Antibody Fv variants against a YgiT-type zinc finger protein

The target was a bacterial YgiT-type zinc finger domain-containing protein: MLCDICGSEGVKVRQITRTYGKGKDLLVIENIPVITCTHCGESYLTAETLHRIQQIKTNRKNLAVERPVEVASFGS

The starting antibody Fv, numbered sequentially along each chain, was: VH: QITLKESGPTLVKPTQTLTLTCTFSGFSADLLSRALSWIRQPPGKALEWLASIYYNDKLENNPSLKSRLTVTKDTSKNQVVLTMTNMDPVDTATYYCARVIVSASESLSFKVWGQGTLVTVSS VL: DIQMTQSPSSLSTSVGDRVTITCRASQGISDTLAWYQQKPGKAPKLLIYAASNLRSGVASRFSGSGSGTDFTFTISSLQPEDVATYFCQQSLGGTFTFGQGTKLEIK

Predicted starting complex, target first:
Amino acid sequence: MLCDICGSEGVKVRQITRTYGKGKDLLVIENIPVITCTHCGESYLTAETLHRIQQIKTNRKNLAVERPVEVASFGS
Amino acid sequence: QITLKESGPTLVKPTQTLTLTCTFSGFSADLLSRALSWIRQPPGKALEWLASIYYNDKLENNPSLKSRLTVTKDTSKNQVVLTMTNMDPVDTATYYCARVIVSASESLSFKVWGQGTLVTVSS
Amino acid sequence: DIQMTQSPSSLSTSVGDRVTITCRASQGISDTLAWYQQKPGKAPKLLIYAASNLRSGVASRFSGSGSGTDFTFTISSLQPEDVATYFCQQSLGGTFTFGQGTKLEIK
Repeated sequence: MLCDICGSEGVKVRQITRTYGKGKDLLVIENIPVITCTHCGESYLTAETLHRIQQIKTNRKNLAVERPVEVASFGS
Repeated sequence: QITLKESGPTLVKPTQTLTLTCTFSGFSADLLSRALSWIRQPPGKALEWLASIYYNDKLENNPSLKSRLTVTKDTSKNQVVLTMTNMDPVDTATYYCARVIVSASESLSFKVWGQGTLVTVSS
Repeated sequence: DIQMTQSPSSLSTSVGDRVTITCRASQGISDTLAWYQQKPGKAPKLLIYAASNLRSGVASRFSGSGSGTDFTFTISSLQPEDVATYFCQQSLGGTFTFGQGTKLEIK
């Protein structure tokens, strides 16, 4: 797999978790594939990954699962 | 290394249709599995995004220019083609093709640019 | 349509000085902002993406900050090779708008 930025071999795919929104509108998306190039050091998403994230955000009632989450305030 | 090069006429007359070709080289013809954009810069002025074509042939256009623009790709030739109708002297600019990169935070930017080609629209 | 207002439009300062350039978006864009350097006759060069991330291979004297509507680009110690025009660019929603640019010169 070649790096989309520099064209070198040696990309790694790692998975990240991101949160979107806050409070009762909080959405967590796990296992987002991020491509990191070992030669140029750049990290990027494919367009397919970006479109999937957008799809999840707009259709979260069908694509996300509710789970209880502990929330702590730094100031409490 | 990935390289992009714009080619096409450098002089067009008002009302004519401009056709510019972006040819990419350096590695995989799978460049079209991502996104490529056309951007222009009138002399001494700000850059203006024109359009982007994605791996699935989805086209995103600058709304102010939507009716004038067509972007197509030819994977067998490693080319993306911009067509812009009804050219006017105000369309005189350097035209670039550029590769869209999506950061891990979902921000989009242009890391790889062609050298640009100046297109003059004049009688 | 999201408008980007960049300031100042030009700046003349001395080698070694701290340079600050700002961009303001007409609506919130989170961190979907990039900064470019452009020298005459050349294509833009990406310096900073996602508001604050320095592109690999770019000098550490360049930095960016901000979120929402107000963004700042900084050169901590101006060097002669930094003479150029600098642009911001937003990418919210997959569309792109560029700032008008700041022309940076050395006194």

All structures and outcomes here came from computer predictions, and none was measured in an experiment.

Design 1 introduced heavy Y54Q/I101F into the starting Fv, and predicted binding was about the same. In CDR-H2, heavy Tyr54 had only grazed target Ala47 and His51, and glutamine made no lasting contact. In CDR-H3, heavy Phe101 kept the isoleucine's contact with target Ile5 and also reached Tyr44, while heavy Ile2 left target Asp4. These changes may have been minor or may have cancelled out. The starting Fv remained the current lead.

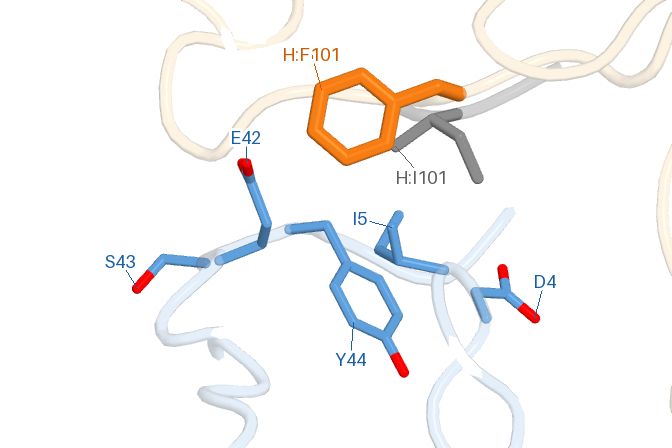
Heavy I101F is shown with target Asp4, Ile5, Glu42, Ser43 and Tyr44, with the old side chain gray, the new one orange and target residues blue. Throughout, dashed lines are the polar contacts of just the one model drawn; only those that persist from model to model count as bonds in the text.

Design 2 carried light R55F, in CDR-L2, and predicted binding was stronger. The arginine had only brushed target Glu42, whereas phenylalanine lay against both Ile5 and Glu42. A flat, nonpolar ring probably suited the isoleucine and the carbon stem of the glutamate better than a flexible, charged side chain did. The gain came even though heavy Lys111 lost its salt bridge to target Glu42 and heavy Ile2 lost contact with target Asp4. This design became the current lead.

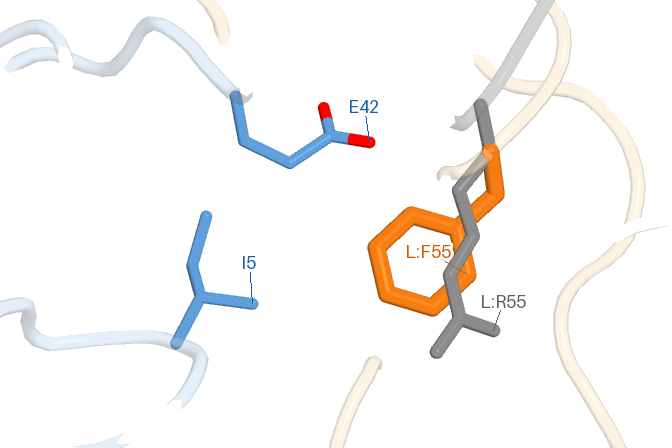
Light R55F is shown beside target Ile5 and Glu42.

Design 3 added heavy F27M/E106D to the current lead, which made predicted binding far weaker. Heavy Phe27, in CDR-H1, had made only a glancing contact with target Leu2. Heavy Glu106, in CDR-H3, had formed salt bridges with target Arg18 and Lys57, hydrogen-bonded to Tyr20, and rested against Tyr20, Leu50 and Ile53. The variant could not be placed reliably on the target. Disruption of the glutamate's network seemed the likelier cause, though this pair alone could not separate the mutations. Neither was kept.

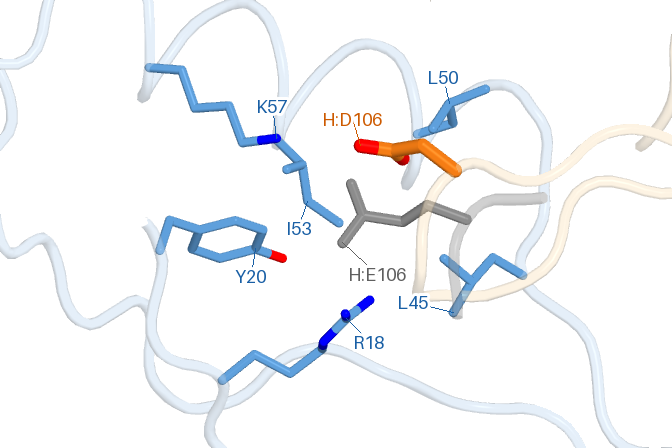
Heavy E106D is overlaid on the earlier design's pose, among target Arg18, Tyr20, Leu50, Ile53 and Lys57.

With heavy Y55M, design 4 had weaker predicted binding than the current lead. The CDR-H2 tyrosine had sat against Ala47 and Glu48 on a target helix. Methionine found no stable contact, and a new one between heavy Lys58 and target His51 did not compensate. A rigid ring may cover this helical surface better than a flexible chain can, and the tyrosine stayed.

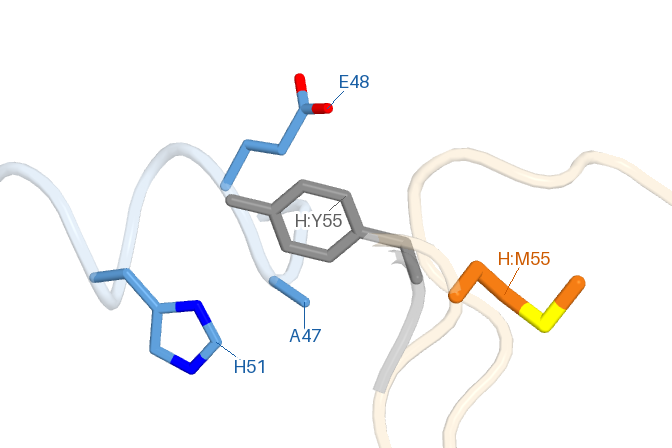
Heavy Y55M is shown near target Ala47, Glu48 and His51.

In design 5, heavy E106G left predicted binding far weaker. Glycine removed both the carboxylate that had engaged target Arg18, Lys57 and Tyr20 and the carbon stem that could lie against Leu50 and Ile53. No dependable model of the complex emerged. Losing that side chain was the simplest explanation, although glycine may also have loosened CDR-H3. The mutation was dropped.

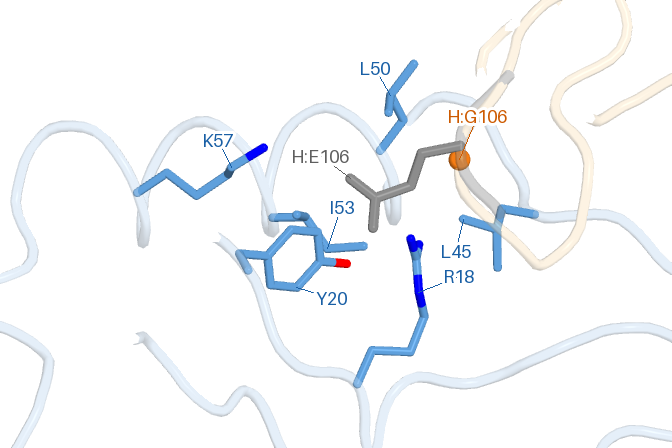
Heavy E106G is shown among target Arg18, Tyr20, Leu50, Ile53 and Lys57.

Design 6 combined heavy Y54H/light S56I, and its predicted binding was weaker. Heavy His54 gave up the tyrosine's contacts with target Ala47 and His51. In CDR-L2, light Ile56 touched target Cys40 and Glu42 and kept its main-chain hydrogen bond to Glu42, but it lacked the serine hydroxyl that had bonded to the Cys40 backbone. Heavy Leu108 also came away from target Leu50. Either mutation could have been responsible, and neither was carried forward.

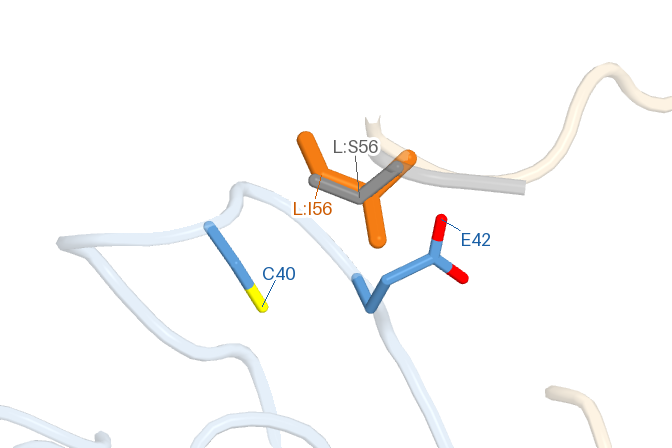
Light S56I is shown beside target Cys40 and Glu42.

Heavy Y55P, in design 7, weakened predicted binding. Proline still met target Ala47 but lost the tyrosine's contact with Glu48, while heavy Lys58 picked up target His51. The small, nonaromatic ring probably covered too little of the helix, and its constrained backbone may have altered CDR-H2. The current lead was unchanged.

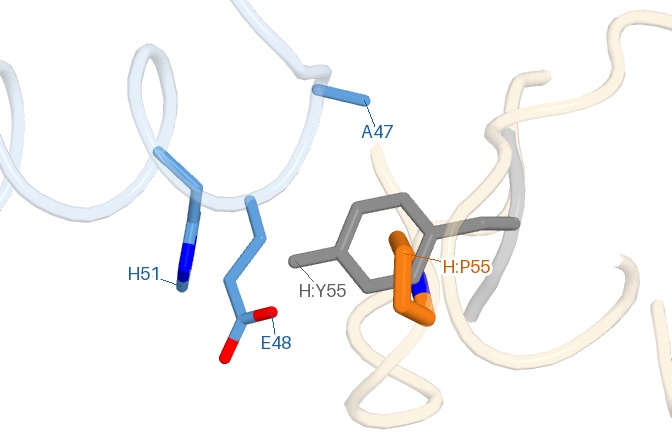
Heavy Y55P is shown near target Ala47, Glu48 and His51.

Design 8 placed heavy R99Y at the base of CDR-H3, and predicted binding came out weaker. The arginine's salt bridge to target Asp4 became a hydrogen bond from a neutral tyrosine. Light Phe55 and Ser56 no longer packed against target Glu42, and light Ser56 lost its bond to the target Cys40 backbone. New contacts from heavy Lys58, Ala104 and Lys111, to target His51, Ser43 and Asp4 respectively, did not make up the difference. The cost may have come from the missing positive charge, the disturbed light chain contacts, or both. Arginine was retained.

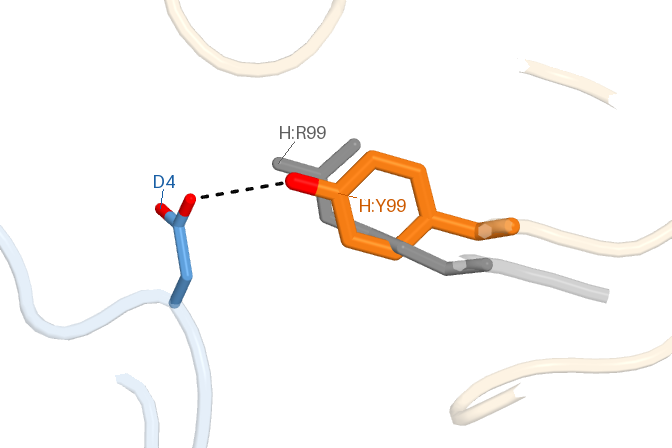
Heavy R99Y is shown with target Asp4.

Design 9 contained heavy E106D alone, and predicted binding was far weaker. The Fv again had no trustworthy placement, so this mutation was sufficient to produce the kind of loss seen in design 3. Aspartate has the same charge as glutamate but is shorter by a methylene group. That suggested the carboxylate needed the full length of glutamate to reach target Arg18, Tyr20 and Lys57 together. The current lead stood.

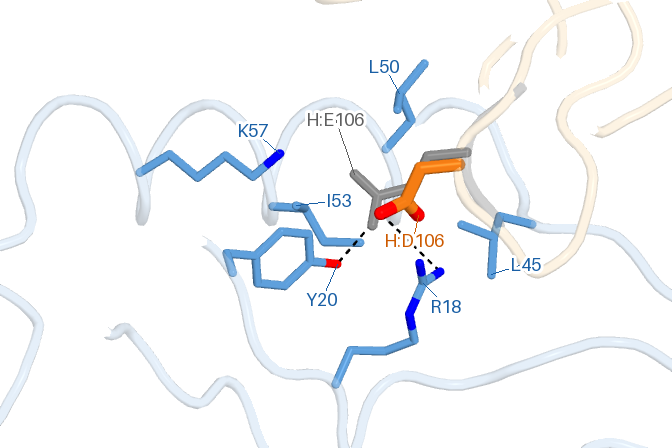
Heavy E106D is shown among target Arg18, Tyr20, Leu50, Ile53 and Lys57.

For design 10 the mutation was heavy E106V, which gave far weaker predicted binding. Valine might in principle suit target Leu50 and Ile53, but it is short and offers no charge or hydrogen bond to Arg18, Lys57 or Tyr20. The modelled complex was too uncertain to show its contacts. A small nonpolar group apparently could not replace the polar network, and glutamate was kept.

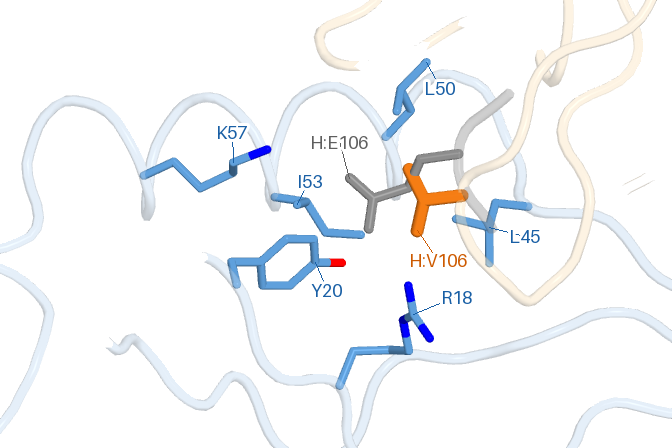
Heavy E106V is shown among target Arg18, Tyr20, Leu50, Ile53 and Lys57.

Design 11 brought heavy A104P into CDR-H3, and predicted binding grew stronger. Proline preserved the alanine's main-chain hydrogen bond to target Arg18 and its contact with Val34, and it extended the packing to the target strand residues Ser43 and Tyr44. The ring probably filled more of the space over these strands and may have steadied the loop. This design, which also held light R55F, became the current lead.

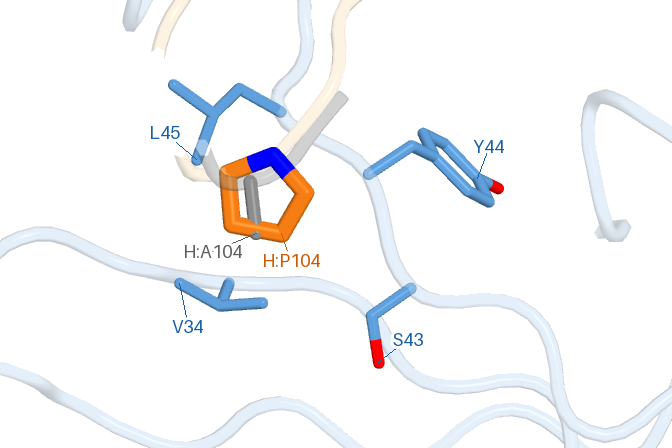
Heavy A104P is shown with target Val34, Ser43, Tyr44 and Leu45.

In design 12, heavy Y55H left predicted binding essentially unchanged. Histidine lay against target Ala47 and Glu48 as tyrosine had, and heavy Lys58 gained a contact with target His51. Set beside the methionine and proline results, this suggested that a flat aromatic ring mattered more than the tyrosine hydroxyl. With no clear gain, the mutation was not adopted.

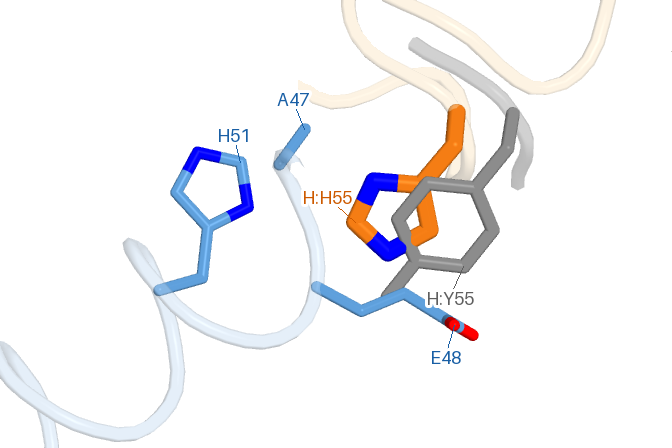
Heavy Y55H is shown near target Ala47, Glu48 and His51.

Design 13 carried heavy L108F, in CDR-H3, with predicted binding comparable to that of the current lead. Phenylalanine took over the leucine's contact with target Leu50, while heavy Pro104 lost touch with target Tyr44. Either hydrophobic side chain seemed adequate, and the extra bulk found no new partner. Leucine stayed.

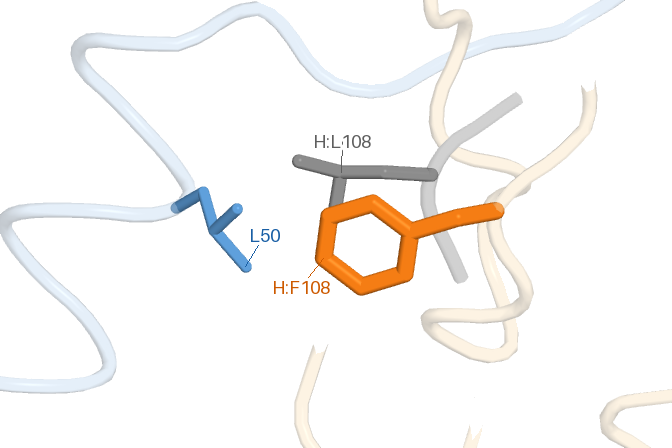
Heavy L108F is shown beside target Leu50.

Heavy Y55M/light S56G made up design 14, for which predicted binding was weaker. Heavy Met55 touched target Glu48 but no longer Ala47. Light Gly56 kept the main-chain hydrogen bond to target Glu42, which needs no side chain, but lost the serine's packing there. Since heavy Y55M had already been unfavorable by itself, the glycine's share was uncertain. Both mutations were set aside.

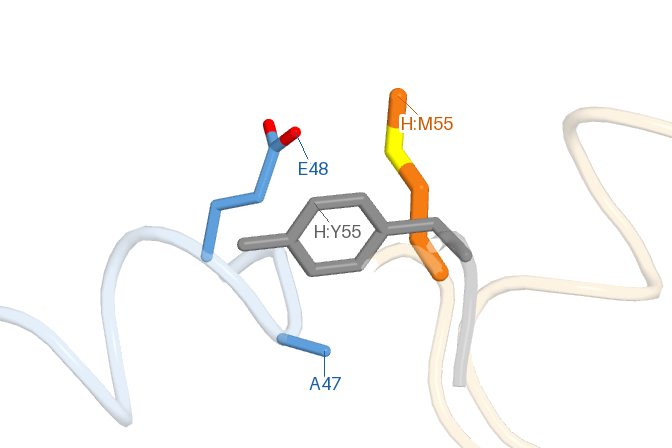
Heavy Y55M is shown near target Ala47 and Glu48.

Design 15 paired heavy S28M/V102Y, and predicted binding became far weaker. Heavy Ser28, in CDR-H1, had no consistent target contact in the current lead. Heavy Val102, in CDR-H3, had been hydrogen-bonded backbone to backbone with target Leu45, its side chain nestled against Leu45 and Leu50. The variant yielded no reliable bound arrangement. A bulky tyrosine may have crowded that close pairing, but it was never tested alone. The pair was discarded.

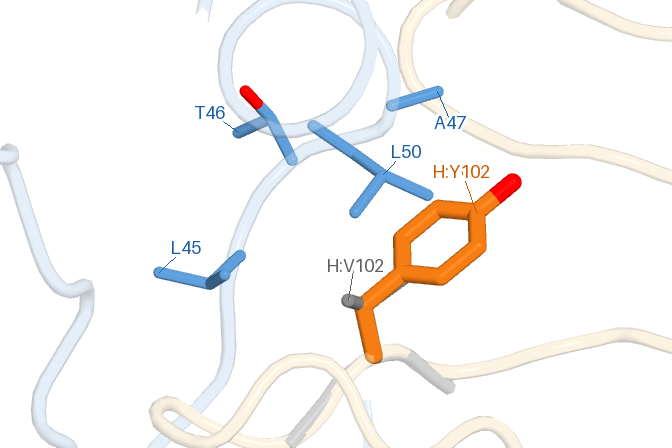
Heavy V102Y is shown with target Leu45, Thr46, Ala47 and Leu50.

Design 16 introduced heavy L32K/I101K, and predicted binding was far stronger. Heavy position 32, in CDR-H1, made no persistent target contact before or after. Heavy Lys101 exchanged the isoleucine's packing against target Asp4 and Ile5 for a salt bridge with Glu42 and a hydrogen bond to the Ser43 backbone. Heavy Phe27 settled onto target Asp4, Ile5 and Cys6, while heavy Arg99 lost a hydrogen bond to the target Asp4 backbone. A long, positive side chain reaching an acidic partner was a plausible source of the gain, but heavy Lys32 could have helped through overall charge or the shape of CDR-H1. Both mutations entered the current lead.

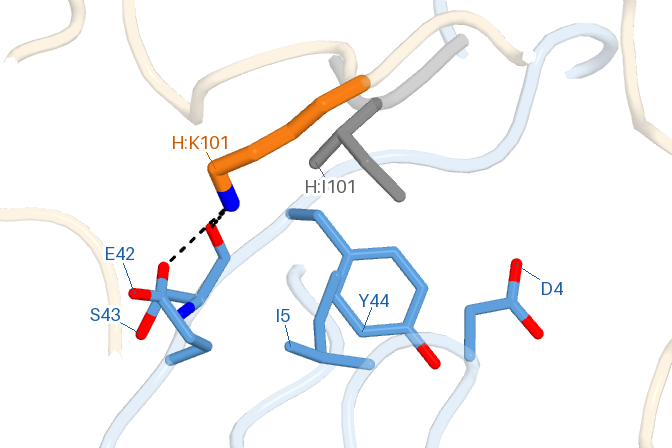
Heavy I101K is shown with target Asp4, Ile5, Glu42, Ser43 and Tyr44.

With heavy S28M/light Y49F, design 17 showed far weaker predicted binding. In the current lead, heavy Ser28 now hydrogen-bonded to target Asp4, and the light framework residue Tyr49 did the same to target Glu42. Each mutation removed a hydroxyl, and the bonds disappeared. Heavy Met28 only skimmed target Leu2, Cys3 and Gly7, light Phe49 hardly reached target Glu42, and heavy Phe27 lifted off target Asp4, Ile5 and Cys6. Depriving the acidic residues of polar partners probably contributed, though the mutations could not be weighed separately. Neither was kept.

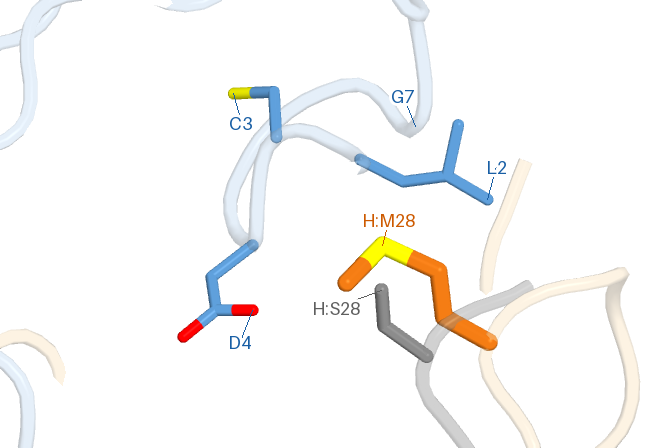
Heavy S28M is shown near target Leu2, Cys3, Asp4 and Gly7.

The best overall was design 16, which carried heavy L32K/I101K/A104P and light R55F and had far stronger predicted binding than the start, with a confidently modelled interface. Its sequence was: VH: QITLKESGPTLVKPTQTLTLTCTFSGFSADLKSRALSWIRQPPGKALEWLASIYYNDKLENNPSLKSRLTVTKDTSKNQVVLTMTNMDPVDTATYYCARVKVSPSESLSFKVWGQGTLVTVSS VL: DIQMTQSPSSLSTSVGDRVTITCRASQGISDTLAWYQQKPGKAPKLLIYAASNLFSGVASRFSGSGSGTDFTFTISSLQPEDVATYFCQQSLGGTFTFGQGTKLEIK

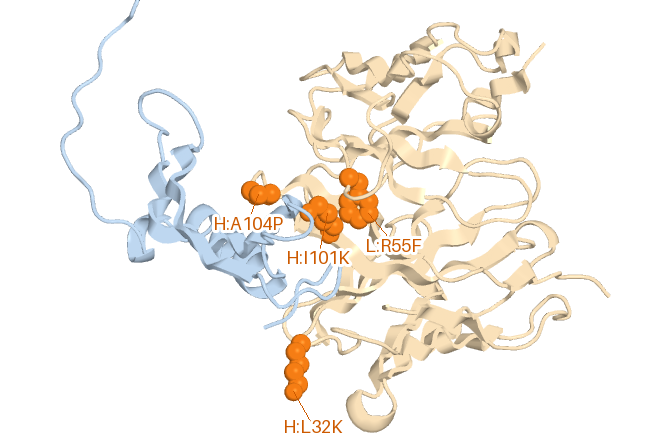
The whole final complex is shown with the target pale blue, the binder pale orange and the side chains that differ from the start as orange spheres.

The predictions favored an interface centered on CDR-H3. The clearest requirement was glutamate at heavy 106, with the charge and length to meet target Arg18, Tyr20 and Lys57. Around it they favored proline at heavy 104 against target Val34 and Ser43, and accepted leucine or phenylalanine at heavy 108 against target Leu50. A compact valine at heavy 102 appeared to suit the backbone pairing with target Leu45. Aromatic rings were preferred on either side: tyrosine or histidine at heavy 55 on the target helix, and phenylalanine at light 55 over target Ile5 and Glu42.

At target Asp4 and Glu42, the predictions favored positive charges and hydrogen bond donors. In the best design, heavy Arg34, Lys111 and Ser28 served target Asp4, with heavy Phe27 covering the surrounding loop, while heavy Lys101, light Tyr49 and the light Ser56 backbone served target Glu42. Heavy Lys101 was only tested together with heavy Lys32. Arginine was also preferred to tyrosine at heavy 99, although it was not among the final contacts.

The predictions argued against shortening or neutralizing heavy Glu106 and against methionine or proline at heavy 55. Less certainly, because the evidence came from paired mutations, they also disfavored a bulky residue at heavy 102 and removal of the hydroxyls at heavy 28, light 49 and light 56.